User: The target is a PD(D/E)XK endonuclease domain-containing protein from the Bacteroidota/Chlorobiota group, and the binder is a 67-residue minibinder.

Target: MAEISRNNTGLAGEYFVAAELYRRGWSVGMTIGNAKAVDVFAEKEDIMVQIQVKSIYKRAHSGWPMMNDRVKKDCIYIFVNLNADIMDKPDYYICTSEEALDAIDQYTTRGIVTLGKMKKSGCKDQWDKLSVQSKAVKKLRK

Starting binder: MSLEDQLENAMEAVLLTIRMAEEEGGDPEASRQTRREILDELRDVISRYGGDIDRYQAFYDYHYSQL

Predicted complex (target, then binder):
Amino acid sequence: MAEISRNNTGLAGEYFVAAELYRRGWSVGMTIGNAKAVDVFAEKEDIMVQIQVKSIYKRAHSGWPMMNDRVKKDCIYIFVNLNADIMDKPDYYICTSEEALDAIDQYTTRGIVTLGKMKKSGCKDQWDKLSVQSKAVKKLRK
Amino acid sequence: MSLEDQLENAMEAVLLTIRMAEEEGGDPEASRQTRREILDELRDVISRYGGDIDRYQAFYDYHYSQL
């Protein structure tokens, strides 16, 4: 079976992220259209987070195209590997805008975030970053 | 990143660039330029790596010849 389209890969990733957010107690808004600024907005209590979703289907030696001059400040980036070649659960790598920028290998005509780099980044399943990114950090110890 | 992580990352980036060109089409010269830039980085890391370079050097030699 041929790999699904890039458009369907992107939509699938957005819906998977939305589903994960809902079951973690977030209210979710998804944007529609060609000129969308962000893919997903998430709200929980007094926290609002803007989220960009970057998705890949799954291939050996895979990764996400991403130009460093396109990274939006104060946005959460969720890199999704759908694992759709074997229909396994997706993997999610949750990055702040600074972490996403730092992960980009930038070349003259292309920027690349490799799957290998995300696997080693410590960003996997770090959903708590949504609360920290929104400046709702009041918890200290105890 | 460790030097070994940098070696592995460069090899993955070369292969990803080839795949992107296959999927997107686009300018073959832009693809070659990106691969050349990555291979230059790979060569630099190989020169600094104190471990077994055989696999990394073979990868470099093959893909450089394909530019």

Where does the binder sit?

Model: Two of its helices lie against a site made mostly of target loops, around H61 to P65 and D105 to T114. All structures and outcomes here are computed, not measured.

User: The starting binder is the current lead. Its L16 rests against target S62 and G63. What happens to predicted binding with L16E?

Model: It probably deteriorates sharply. Glutamate touches the same residues, so the likely cost is burying a charge without a partner.

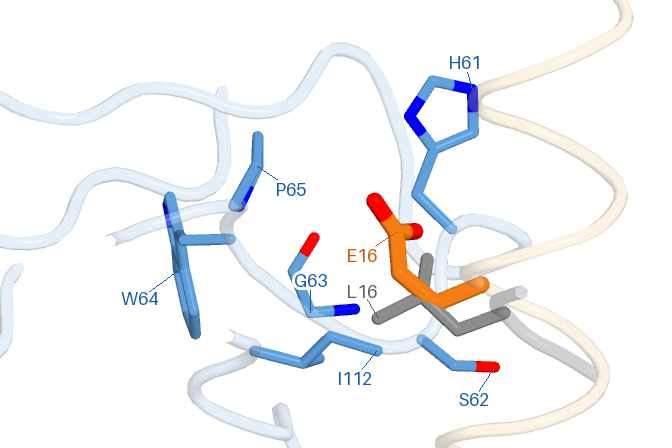
L16E near target S62 and G63, with the old side chain gray, the new one orange and target residues blue. Throughout, dashed lines are the polar contacts of just the one model drawn; a bond that most other predictions lack is treated as absent in the text.

User: Binder E24 forms salt bridges with target R6 and R110, while binder T34, I38 and E41 touch target Y107. Is E24Q+T34S+I38A+E41Q predicted to be stronger or weaker?

Model: Much weaker, as modelled. The binder shifts, Q24 and S34 have no stable partners, and Q41 hydrogen-bonds to target Y15. The edits' separate effects are unresolved.

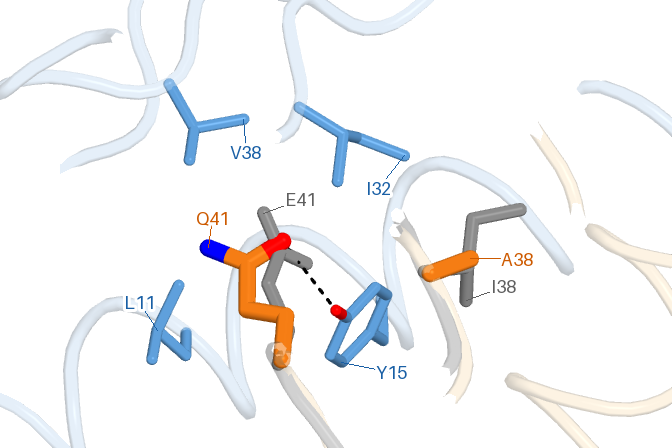
E41Q and I38A near target Y15, with the old binder overlaid on the new pose.

User: Binder N9 hydrogen-bonds to target D105 and T114, and binder E12 to the target G116 backbone. Does N9R+E12Q+L16K+E24A strengthen predicted binding?

Model: No, it is expected to weaken greatly. No reliable placement emerges. Removing two acids and adding two bases may suit this lysine- and arginine-rich site poorly.

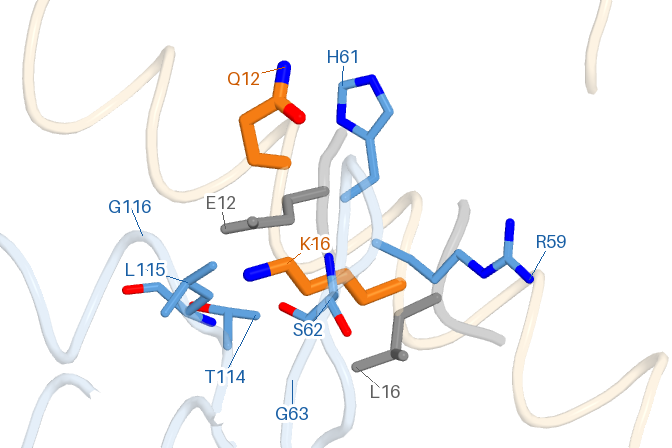
L16K and E12Q near target S62 and G116, overlaid on the earlier pose.

User: Binder E37, in helix 2, lies against target Y107 and hydrogen-bonds to both the backbone and side chain of target T108. Does predicted binding rise after E37V?

Model: No, it falls steeply in the prediction, leaving the pose uncertain. Valine is short and nonpolar, so losing those hydrogen bonds is the likely cause.

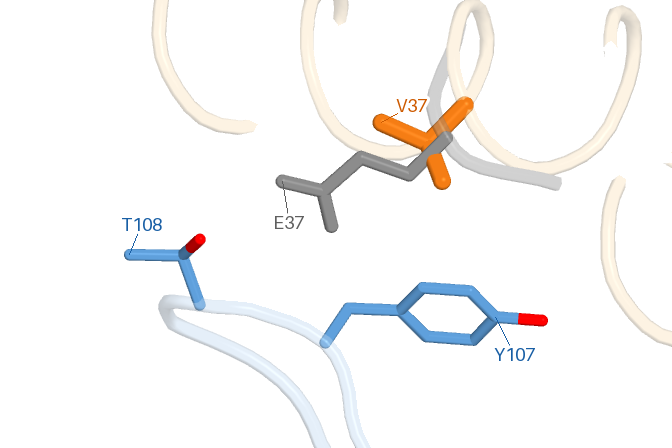
E37V beside target Y107 and T108.

User: Claim: E37F, replacing that same partner of target T108, is predicted to beat the current lead. Agree or disagree?

Model: Disagree; predicted binding is far worse, with no dependable pose. A ring could in principle stack on target Y107, but bulk apparently cannot replace glutamate's hydrogen bonds.

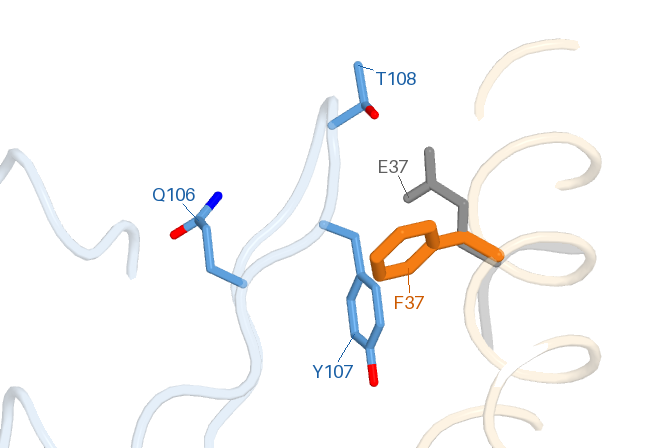
E37F near target Y107 and T108, overlaid on the earlier pose.

User: Binder E12 touches target T114 as well as bonding to the G116 backbone. Predict the consequence of E12L for engagement.

Model: Probably much weaker engagement. The binder's position becomes unclear. Leucine's side chain cannot accept a backbone hydrogen bond, which plausibly costs helix 1 an anchor.

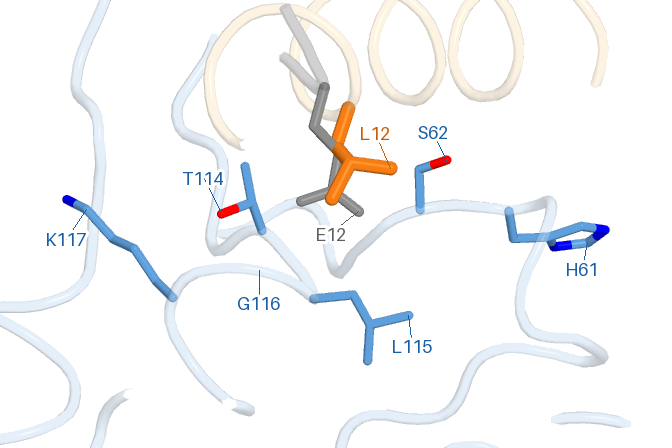
E12L beside target T114, L115 and G116.

User: Binder E23 sits near the like-charged target E3, next to E24's salt bridges. Binder A30 grazes target T109, and Q33 touches target T108. What does E23D+E24G+A30R+Q33R do to predicted binding?

Model: It probably deteriorates. D23 touches target R6, R30 contacts target T109 and R110, and R33 only brushes T109. G24 loses both salt bridges, which may outweigh the gains.

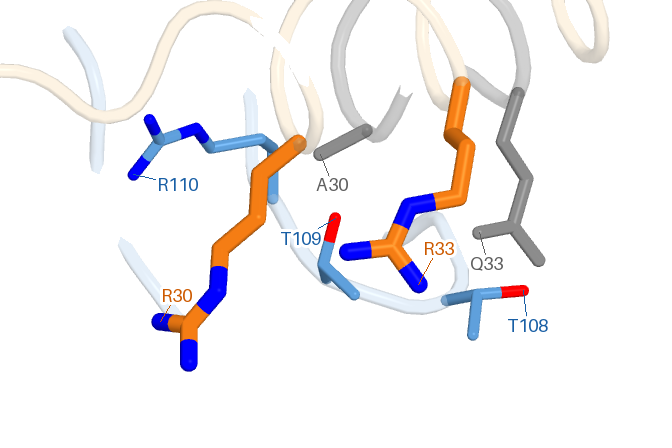
A30R and Q33R beside target T108, T109 and R110.

User: E24Q alone neutralizes the binder loop's partner for target R6 and R110. Stronger or weaker in the prediction?

Model: Far weaker, as computed. The binder moves, and Q24 hydrogen-bonds to the target M48 backbone instead. Since glutamine nearly matches glutamate in size, charge is probably what matters.

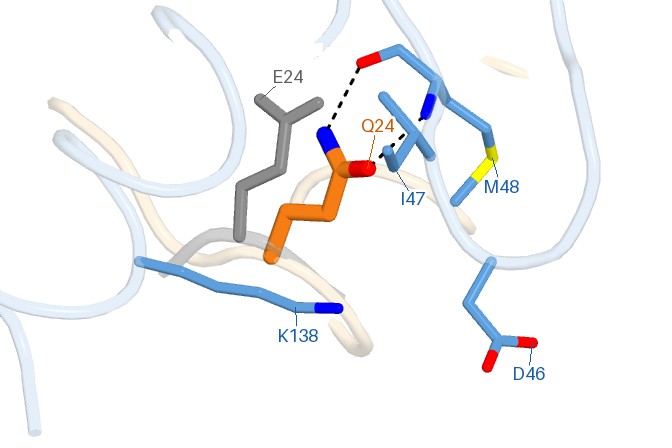
E24Q near target M48, with the old binder overlaid on the new pose.

User: Does L16M, at the contact with target S62 and G63, give stronger predicted binding than the current lead?

Model: No, predicted binding is about equal, so leucine stays. Methionine also reaches target W64, P65 and I112. The spot seems to tolerate another hydrophobic residue, though the extra contacts bring no clear gain.

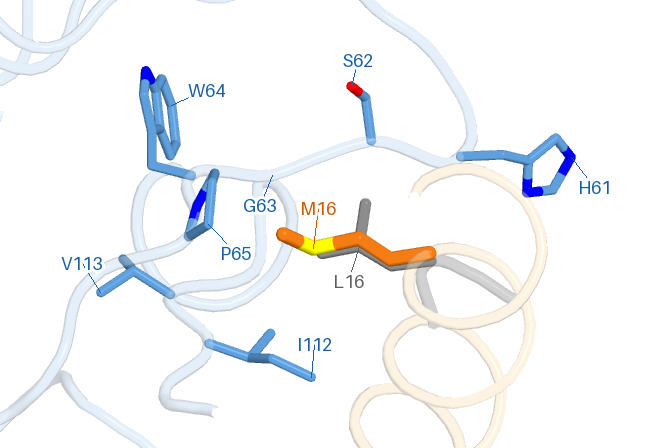
L16M among target S62, G63, W64, P65 and I112.

User: Determine whether predicted binding rises after E24I, which replaces the acid bridging target R6 and R110.

Model: No, it is predicted to fall sharply, and no trustworthy pose appears. Isoleucine cannot pair with arginines, again suggesting that this lead depends on the charge.

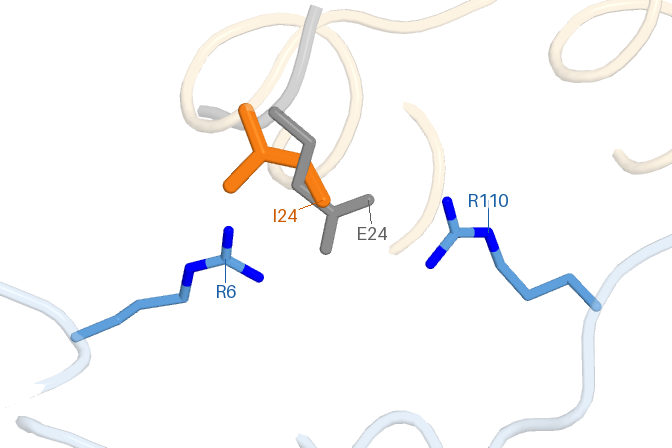
E24I near target R6 and R110, overlaid on the earlier pose.

User: Binder M1, N9, L16 and E23 sit by target K117, D105, S62 and E3, respectively. Claim: M1S+N9G+L16D+E23S improves predicted binding. Agree?

Model: Disagree; it is modelled as far worse, with its placement unresolved. Aspartate may repeat the charge problem of L16E, while glycine removes hydrogen-bonding groups and may loosen the helix.

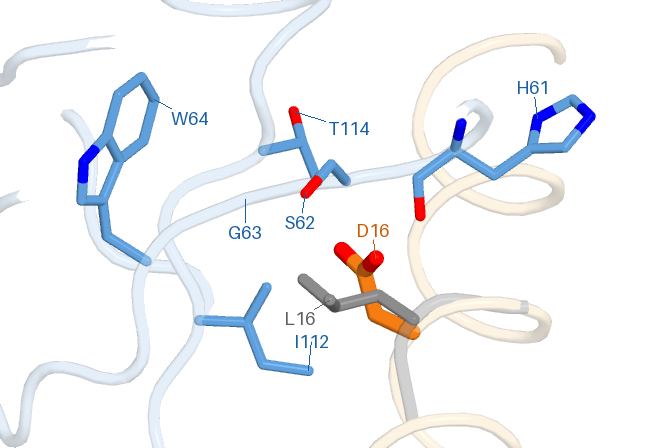
L16D near target S62, G63 and I112, overlaid on the earlier pose.

User: Binder L15 leans on target H61. What is predicted for engagement with L15Y?

Model: Probably no change, so the edit is not kept. Tyrosine still meets H61, suggesting some freedom here, although binder E24 loses its bridge to target R6.

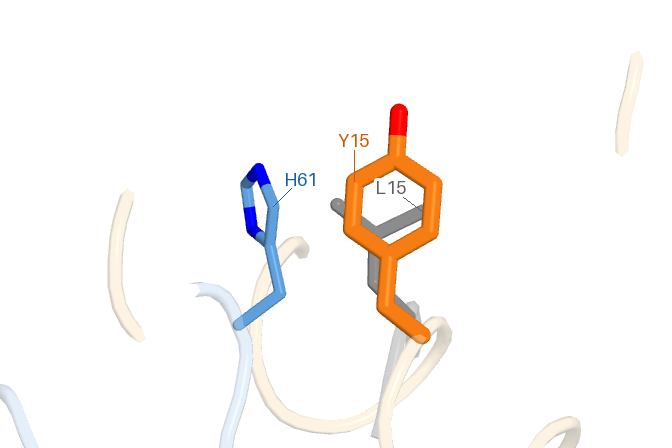
L15Y beside target H61.

User: Binder R19 pairs with target E3, which binder E23 also approaches; binder Q33 and E37 contact target T108. What happens to predicted binding with R19I+E23Q+Q33M+E37A?

Model: It probably deteriorates badly. There is no convincing pose. Losing E37 could suffice, given the single edits there, but the other changes may contribute.

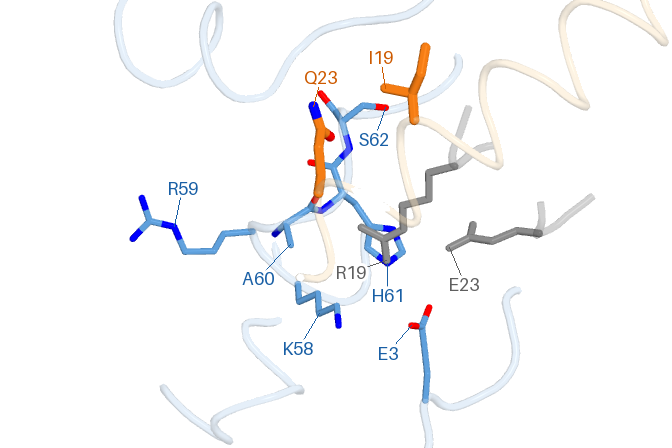
R19I and E23Q near target E3, R59 and S62.

User: Binder I38 nestles against target Y107. Is I38L expected to bind more strongly or more weakly?

Model: Much more weakly, by prediction, and the pose becomes doubtful. Leucine only moves a branch, so exact shape may matter, but the contacts do not explain so large a loss.

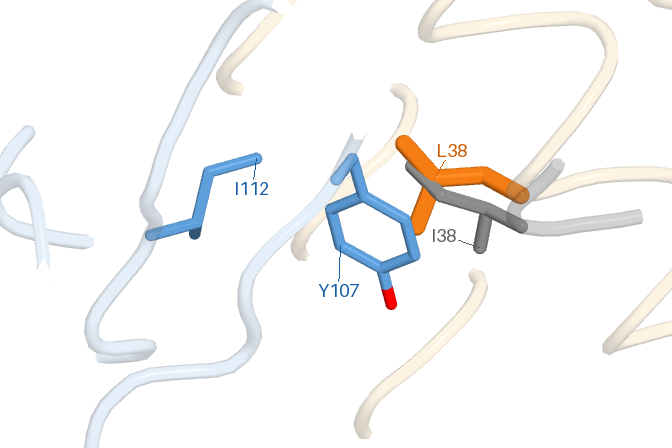
I38L beside target Y107 and I112.

User: Binder D5 and R19 form salt bridges with target K120 and E3, while binder I38 and E41 hold target Y107. Does D5W+R19W+I38W+E41I strengthen predicted binding?

Model: No, computed binding weakens severely, without a reliable placement. Three tryptophans may crowd the interface while its polar pairings disappear.

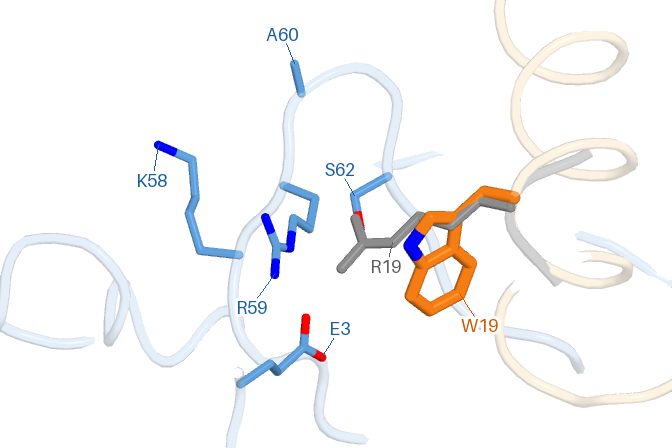
R19W near target E3, R59 and S62, overlaid on the earlier pose.

User: Binder M20, in helix 1, touches target P65 and R110. Does predicted binding rise after M20W?

Model: Yes, it is predicted to rise, and this variant becomes the current lead. Tryptophan keeps both contacts and adds target W64 and I112. Its broad ring probably covers this patch between two loops more fully.

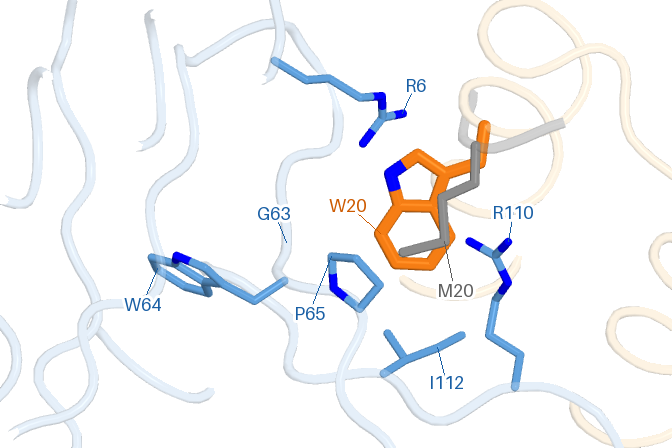
M20W among target W64, P65, R110 and I112.

User: In that lead, A13 grazes target I112 and T114, L16 meets target S62 and G63, A30 brushes target T109, and Q33 touches target T108. Claim: adding A13K+L16I+A30V+Q33L improves predicted binding. Agree or disagree?

Model: Agree, it is predicted to bind better and becomes the current lead. K13 forms a salt bridge with target D105 and a hydrogen bond with Y107, while lying along I112 and T114. Binder I16 adds target H61 and I112, V30 meets target R110, and L33 has no lasting contact. Lysine plausibly fills a gap and supplies a matching charge, but no variant isolates its contribution.

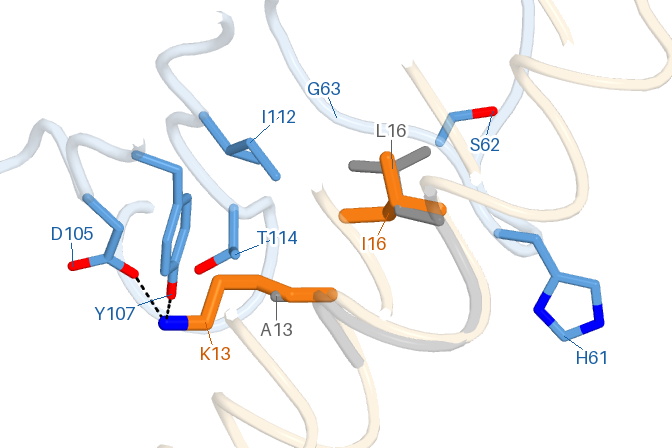
L16I and A13K near target H61, D105, Y107 and I112.

User: Which design is best overall?

Model: The one carrying A13K+L16I+M20W+A30V+Q33L, which is predicted to bind far better than the start and has a confidently modelled interface.

Its sequence: MSLEDQLENAMEKVLITIRWAEEEGGDPEVSRLTRREILDELRDVISRYGGDIDRYQAFYDYHYSQL

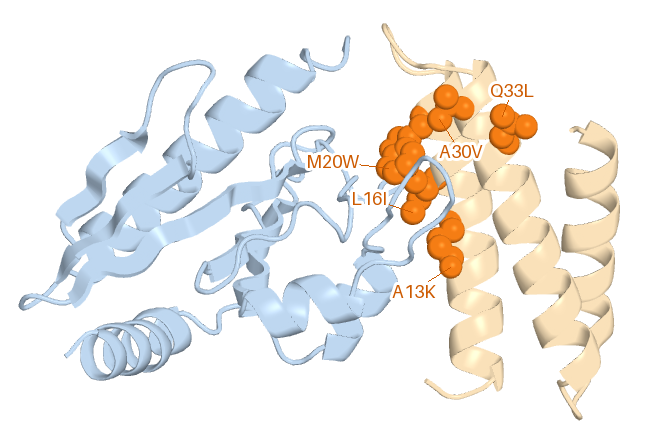
The final complex, with the target pale blue, the binder pale orange and side chains that differ from the start as orange spheres.

User: What does this target want from a binder?

Model: The predictions favor polar anchors around a hydrophobic center. On the binder, that means glutamates at 12 and 37 to hydrogen-bond with the target backbone at G116 and T108, and isoleucine at 38 against target Y107. In the center, they favor tryptophan at 20 against target P65, R110 and I112, and a nonpolar side chain at 16. Lysine at 13, facing target D105, is supported only as part of a combination. Position 15 accepts leucine or tyrosine.

An acid in the binder loop also appears useful: E24 matters in the starting design, although in the final model E23 makes the bridge to target R6.

The predictions argue against charge at 16, hydrophobic replacements for the anchoring glutamates, and assuming that a swap as small as I38L is harmless.